The target is a Eubacteriales protein, or one domain of it, annotated "Prokaryotic membrane lipoprotein lipid attachment site profile".

Target sequence: MSCPNCKCNKSKISNDEYEELKEYFKDEIQDYKIVDYIKDNGNHSSYVEVELEDYIVEIEDIDTDNLNLDKVIDALIRNSVK

Starting nanobody, numbered sequentially along the chain: QVQLVETGGGLVQAGGSLRLSCVASGGTENIFLMGWFRQAPGKERDFVAGISTRRGRTYYQDSVKGRFTISRDNAKNTVYLQMNSLKPEDTAVYYCKASLMFFGENLQIELVWGRGTLVTVSS

Computed backbone of the complex, before any changes:
Amino acid sequence: MSCPNCKCNKSKISNDEYEELKEYFKDEIQDYKIVDYIKDNGNHSSYVEVELEDYIVEIEDIDTDNLNLDKVIDALIRNSVK
Amino acid sequence: QVQLVETGGGLVQAGGSLRLSCVASGGTENIFLMGWFRQAPGKERDFVAGISTRRGRTYYQDSVKGRFTISRDNAKNTVYLQMNSLKPEDTAVYYCKASLMFFGENLQIELVWGRGTLVTVSS
């Protein structure tokens, strides 16, 4: 089964490919935090900063309500796999 | 662009062993995870084992734990899958996979696949 009825083009990996990446990121993410900022239009917004060993990765377009590691990993994979 | 070439497949009797090799070439500096997947006739492609390139962390599907070992040489361009205590249900085409990470405006992850090598385990 491919991406079920969603219009996203970031869900084209198999369950096993997704789970491999998930296990990898569970091991490699050292921390994450929500960073708040003000857009050009004056509205407040946020992104998530993810700390890997040698890199900081920024995730836009993530729901930060009740944020946990699983949501961070899911967003990282969904937004990053081509 | 990364290319992956698998070798080591063949016919073996149950209880036997095989060692698969996967050689990566091209722009390999962005590879962060390499591993093996397999596809039996009429089935979906399944994860078998993976190894991270920086820390050497290993990951195994439960069905192969204790029987299969993934390893990587110090040159970082070759991964191996040592398959021991082989069973007929291990019969499949084994594919090498590499996961690449690129940092531009956004993080990009690209998955690259080899052509596969056939492993047949007879009873």

All structures and binding changes here are computed predictions, not measurements.

What does L111Y, in CDR3, do to the starting design? The swap is predicted to be damaging. The binder's Leu111 packs against target Glu17, whereas tyrosine only grazes Ile13, Glu17, Leu21 and Val81. Binder Ile109 also loses its backbone hydrogen bond to target Lys82, suggesting that the new ring unsettles the loop. The starting design remains the incumbent.

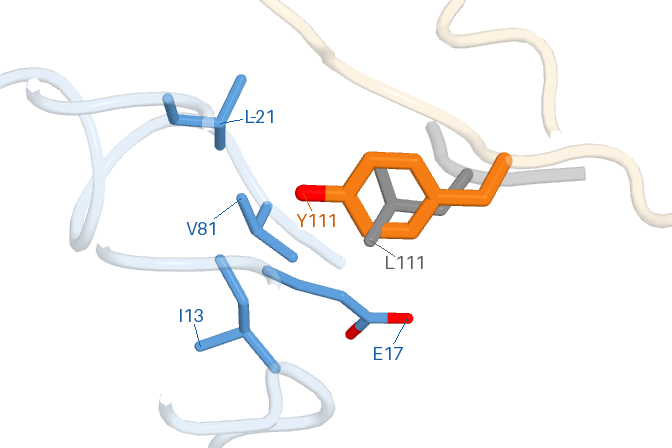
L111Y beside target Ile13, Glu17, Leu21 and Val81, with the old side chain gray, the new one orange and target residues blue. Each close-up shows one of several predicted models, with close polar atoms joined by dashes; the text goes by what most predictions agree on, which may be fewer bonds.

How does L33G/R54M/F103R/I109S, spanning all three CDRs, fare? Predicted affinity falls sharply, and the mutant has no reliable pose. It removes side chains that rest on the target's Glu20, Tyr24, Tyr55, Phe25, Ser80 and Val81, along with a salt bridge to Asp54. The blame cannot be pinned on any one swap.

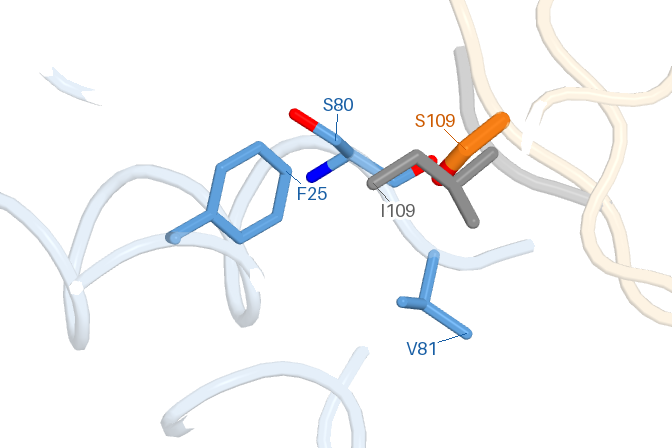
I109S laid onto the earlier design's pose, with target Phe25, Ser80 and Val81.

What follows from Q108L in CDR3? The modelled interface improves. Glutamine and leucine both pack against target Lys82, so the contacts alone do not explain the gain. Leucine may be a better partner for the hydrocarbon stretch of the lysine side chain. This mutant becomes the incumbent.

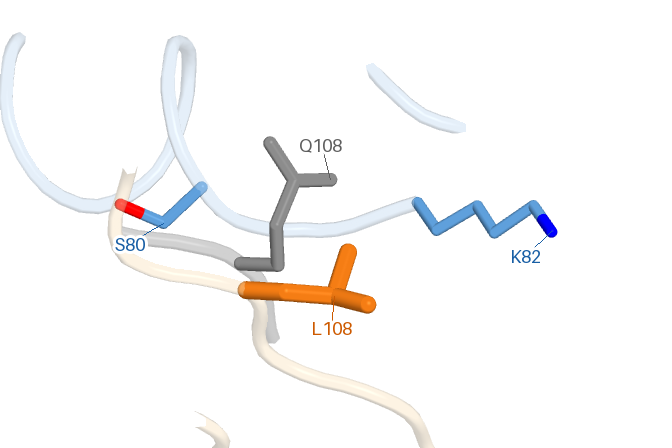
Q108L with target Ser80 and Lys82.

How does L33M/R57E/L107F/L111E compare? It is predicted to be deleterious, and it docks differently. Binder residue 57 loses its salt bridge to target Asp27, and residue 111 loses its packing on Ile13 and Glu17. Met33 and Phe107 still find partners in the new pose, but two added carboxylates probably suit this acidic surface poorly. The incumbent stays.

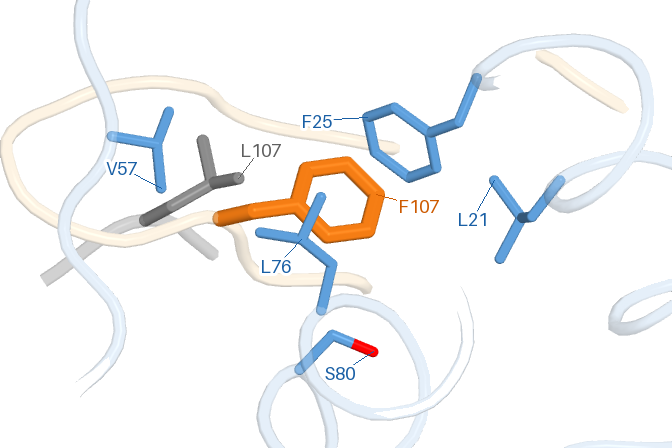
L107F with target Leu21, Phe25, Val57, Leu76 and Ser80.

What does L111Y do with Leu108 in place? The modelled interface deteriorates severely. Binder Leu111 lies against target Ile13 and Glu17, while tyrosine packs only on Val81. Once again, binder Ile109 loses its backbone bond to target Lys82, and binder Trp113 leaves Glu17. Tyrosine appears to fit poorly in both backgrounds.

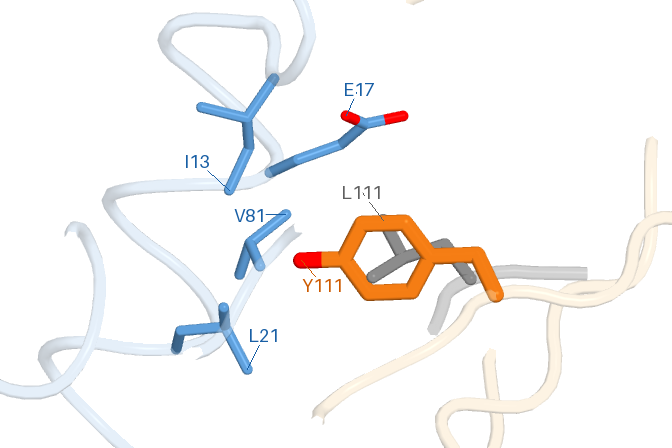
L111Y with target Ile13, Glu17, Leu21 and Val81.

What about L33F/R55G/Y59S/I109N, across the three CDRs? This mutant is predicted to be highly damaging, and its placement is uncertain. Glycine cannot reproduce binder Arg55's salt bridges to target Glu28 and Glu53. Serine lacks the ring that binder Tyr59 lays across target Glu23, Tyr24 and Asp27. The swaps at 33 and 109 alter further packing residues, so several causes are plausible.

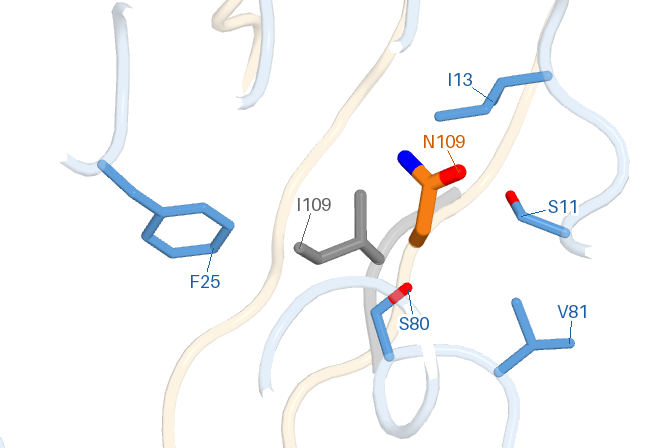
I109N with target Ser11, Ile13, Phe25, Ser80 and Val81.

How does R54K/R55K/N106G/L111F, in CDR2 and CDR3, perform? Predicted affinity rises. The lysines preserve the salt bridges to target Asp54, Glu28 and Glu53, and binder residue 106 has no lasting contact before or after. Phe111 keeps target Ile13 and Glu17 and adds Leu21 and Val81, a largely nonpolar patch that may favor a ring without tyrosine's hydroxyl.

In the framework, binder Arg45 gains a hydrogen bond to target Ser14 and a salt bridge to Asp16. Binder Asp46 no longer crowds the like charge of Asp16, though binder Phe47 loses its backbone bond to that residue. No swap can take sole credit, and all four pass into the new incumbent.

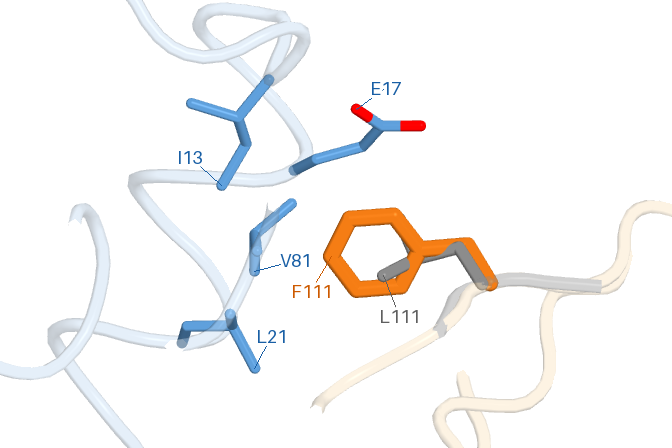
L111F with target Ile13, Glu17, Leu21 and Val81.

What is the effect of L33R in CDR1? It is predicted to be strongly deleterious. Arginine forms a salt bridge with target Glu20 but gives up leucine's packing on Tyr24, and binder Arg45 loses its bond to target Ser14. Even beside an acid, nonpolar packing seems to be worth more here than a charge pair.

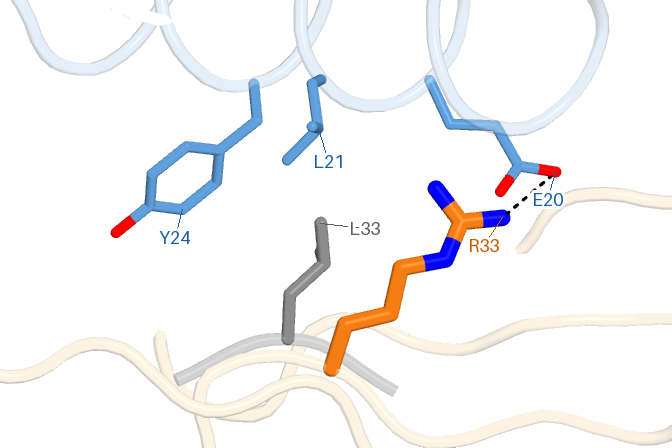
L33R with target Glu20, Leu21 and Tyr24.

Where does K55R/S99P/L107N/L108Y, in CDR2 and CDR3, lead? The modelled interface deteriorates markedly. Binder Asn107 trades packing on target Val57, Leu76 and Ser80 for a hydrogen bond to the Glu58 backbone. Binder Arg55 keeps target Glu28 but not Glu53, and binder Phe32 leaves target Leu21 and Tyr24. The lost hydrophobic contact may outweigh Pro99's new packing on target Leu21, while Tyr108 simply retains Lys82.

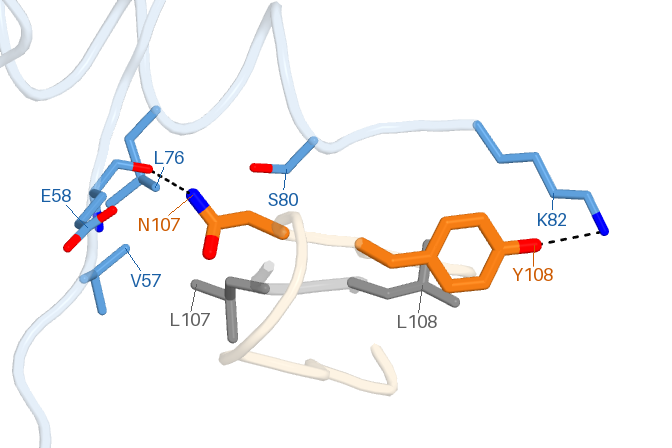
L107N/L108Y with target Val57, Glu58, Leu76, Ser80 and Lys82.

How does K55P/L107T/I109V/F111I, in the same loops, turn out? Predicted affinity drops steeply, with no dependable binding mode. Proline removes the charge that pairs with target Glu28 and Glu53. The other swaps all shrink CDR3 side chains, which could leave the target's nonpolar surface poorly covered.

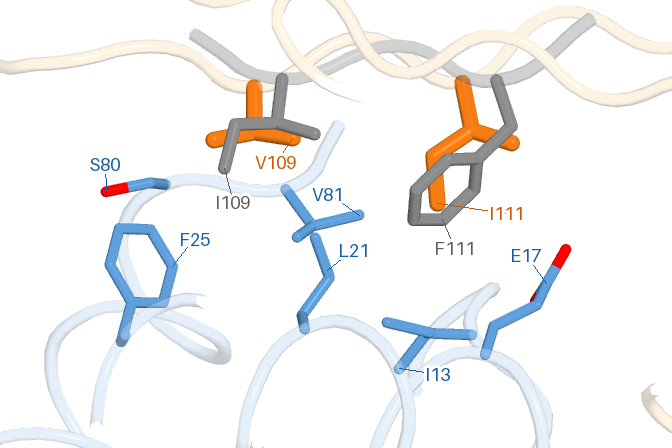
I109V/F111I with target Ile13, Glu17, Leu21, Phe25, Ser80 and Val81.

What happens with L33R/Y59R/M101V/F111R, which involves every CDR? It is predicted to be very damaging, and no convincing pose emerges. Arginines replace three packing residues, and valine shortens the side chain that reaches target Tyr55. L33R is harmful by itself, so the others' share is unclear, but extra positive charge seems a poor substitute for fit.

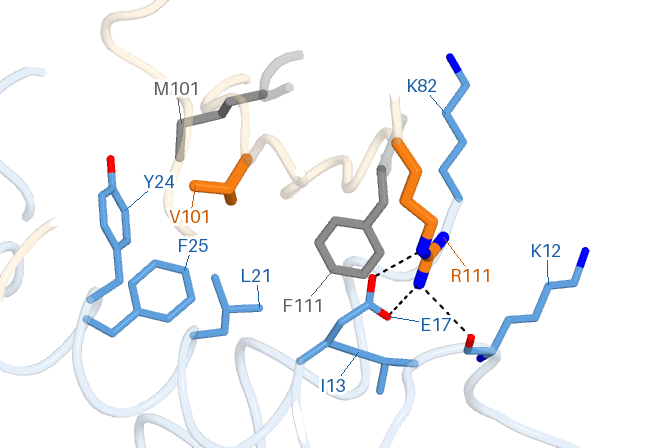
F111R/M101V with target Lys12, Ile13, Glu17, Leu21, Tyr24, Phe25 and Lys82.

How does G50D/M101V/F103L/L108V, in CDR2 and CDR3, compare? The modelled interface deteriorates greatly, and the pose shifts. Binder Asp50 sits close to target Asp16, where repulsion is likely. Val101 moves from target Tyr55 to Leu21 and Tyr24, while Leu103 keeps Tyr55 and Val108 keeps Lys82. The unchanged binder residues Phe32 and Leu33 both lose target Tyr24, so the disruption extends into CDR1.

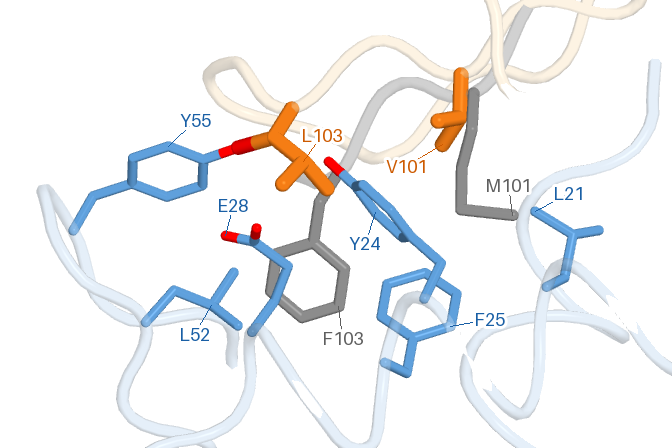
F103L/M101V, with the old binder laid onto the new pose, beside target Leu21, Tyr24, Phe25, Glu28, Leu52 and Tyr55.

What does L33K do in CDR1? Predicted affinity falls a long way. Binder Leu33 packs on target Glu20 and Tyr24, but lysine merely brushes Glu20, and binder Arg45 and Phe37 lose packing on target Asp16. Like the arginine mutant, this suggests that a long, charged side chain cannot do leucine's job.

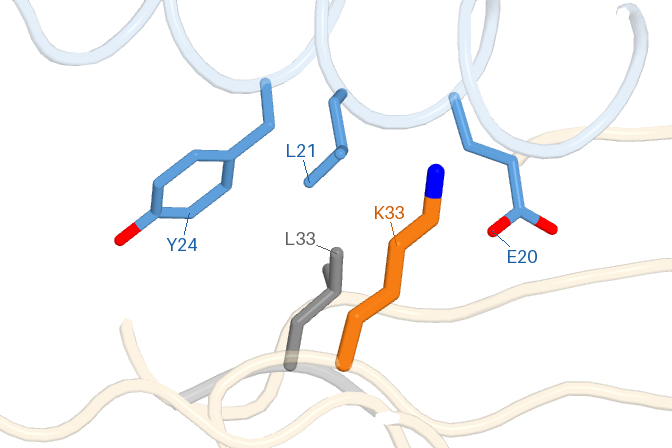
L33K with target Glu20, Leu21 and Tyr24.

And S99Y/L108Y/I109L/F111K, all in CDR3? The combination is predicted to be deleterious. Binder Tyr99 adds a hydrogen bond to target Glu20, Tyr108 keeps Lys82, and Leu109 retains most of isoleucine's partners but not Leu21. Lys111 forms a salt bridge with target Glu17 yet abandons Ile13, Leu21 and Val81. Binder Arg45 also loses target Ser14 and Asp16. The new polar bonds apparently do not repay these losses.

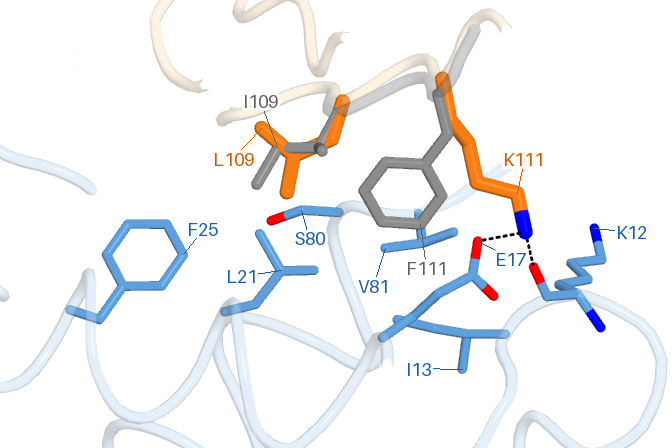
I109L/F111K with target Lys12, Ile13, Glu17, Leu21, Phe25, Ser80 and Val81.

What does I109N, in CDR3, do alone? It is predicted to be severely damaging, leaving no trustworthy pose. Binder Ile109 packs against target Leu21, Phe25, Ser80 and Val81, and its backbone hydrogen-bonds to that of Ser80. A polar amide probably cannot anchor the loop on this hydrophobic patch. This swap could also suffice to explain the earlier combination containing it.

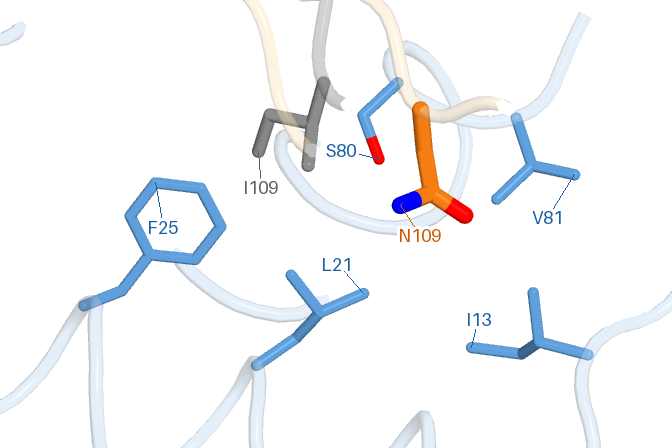
I109N with target Ile13, Leu21, Phe25, Ser80 and Val81.

How does the CDR3 mutant S99P/F103L/L107D/F111G fare? Predicted affinity plunges, and the binder cannot be placed with confidence. Aspartate puts a charge where leucine meets target Val57 and Leu76, and glycine removes the ring covering Ile13, Leu21 and Val81. Both are plausible causes, though neither is separated from the swaps at 99 and 103.

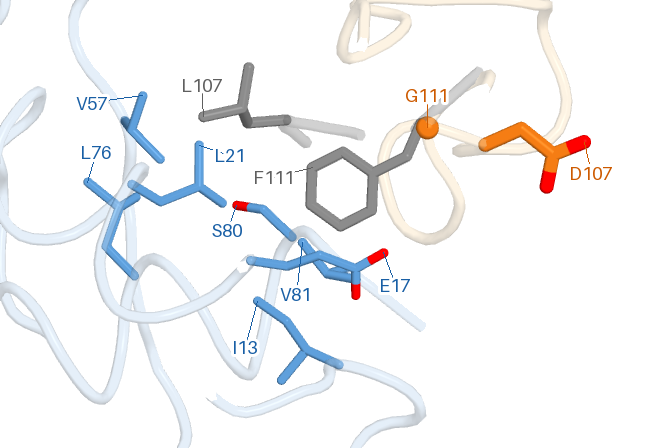
F111G/L107D laid onto the earlier design's pose, with target Ile13, Glu17, Leu21, Val57, Leu76, Ser80 and Val81.

The best design overall is therefore R54K/R55K/N106G/Q108L/L111F. Its interface is confidently modelled, and its predicted binding is far better than that of the starting design.

Final sequence: QVQLVETGGGLVQAGGSLRLSCVASGGTENIFLMGWFRQAPGKERDFVAGISTKKGRTYYQDSVKGRFTISRDNAKNTVYLQMNSLKPEDTAVYYCKASLMFFGEGLLIEFVWGRGTLVTVSS

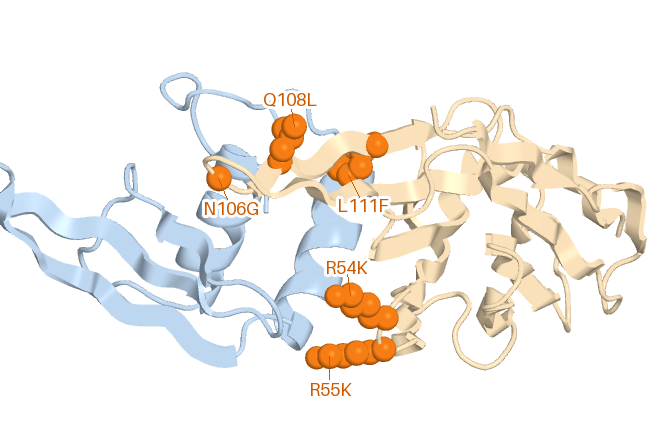
The final complex, target pale blue and binder pale orange, with side chains that differ from the start as orange spheres.

Against this target, the predictions favor hydrophobic packing bordered by charge pairs. Single swaps give the firmest support to three binder residues: Leu33 against the helix bearing target Glu20 and Tyr24, Ile109 against target Leu21, Phe25 and Val81, and Leu108 alongside target Lys82. Combined swaps suggest keeping binder Leu107 on target Val57 and Leu76, Phe111 on target Ile13, Leu21 and Val81, and Tyr59 across target Glu23, Tyr24 and Asp27. Basic side chains at binder positions 45, 54, 55 and 97 pair with target Asp16, Asp54, Glu28 and Glu20, respectively.

The predictions disfavor positive charge at binder position 33, asparagine at 109 and tyrosine at 111. With less certainty, they also disfavor added acids facing this acidic target, and small or polar replacements for the hydrophobic side chains of CDR3.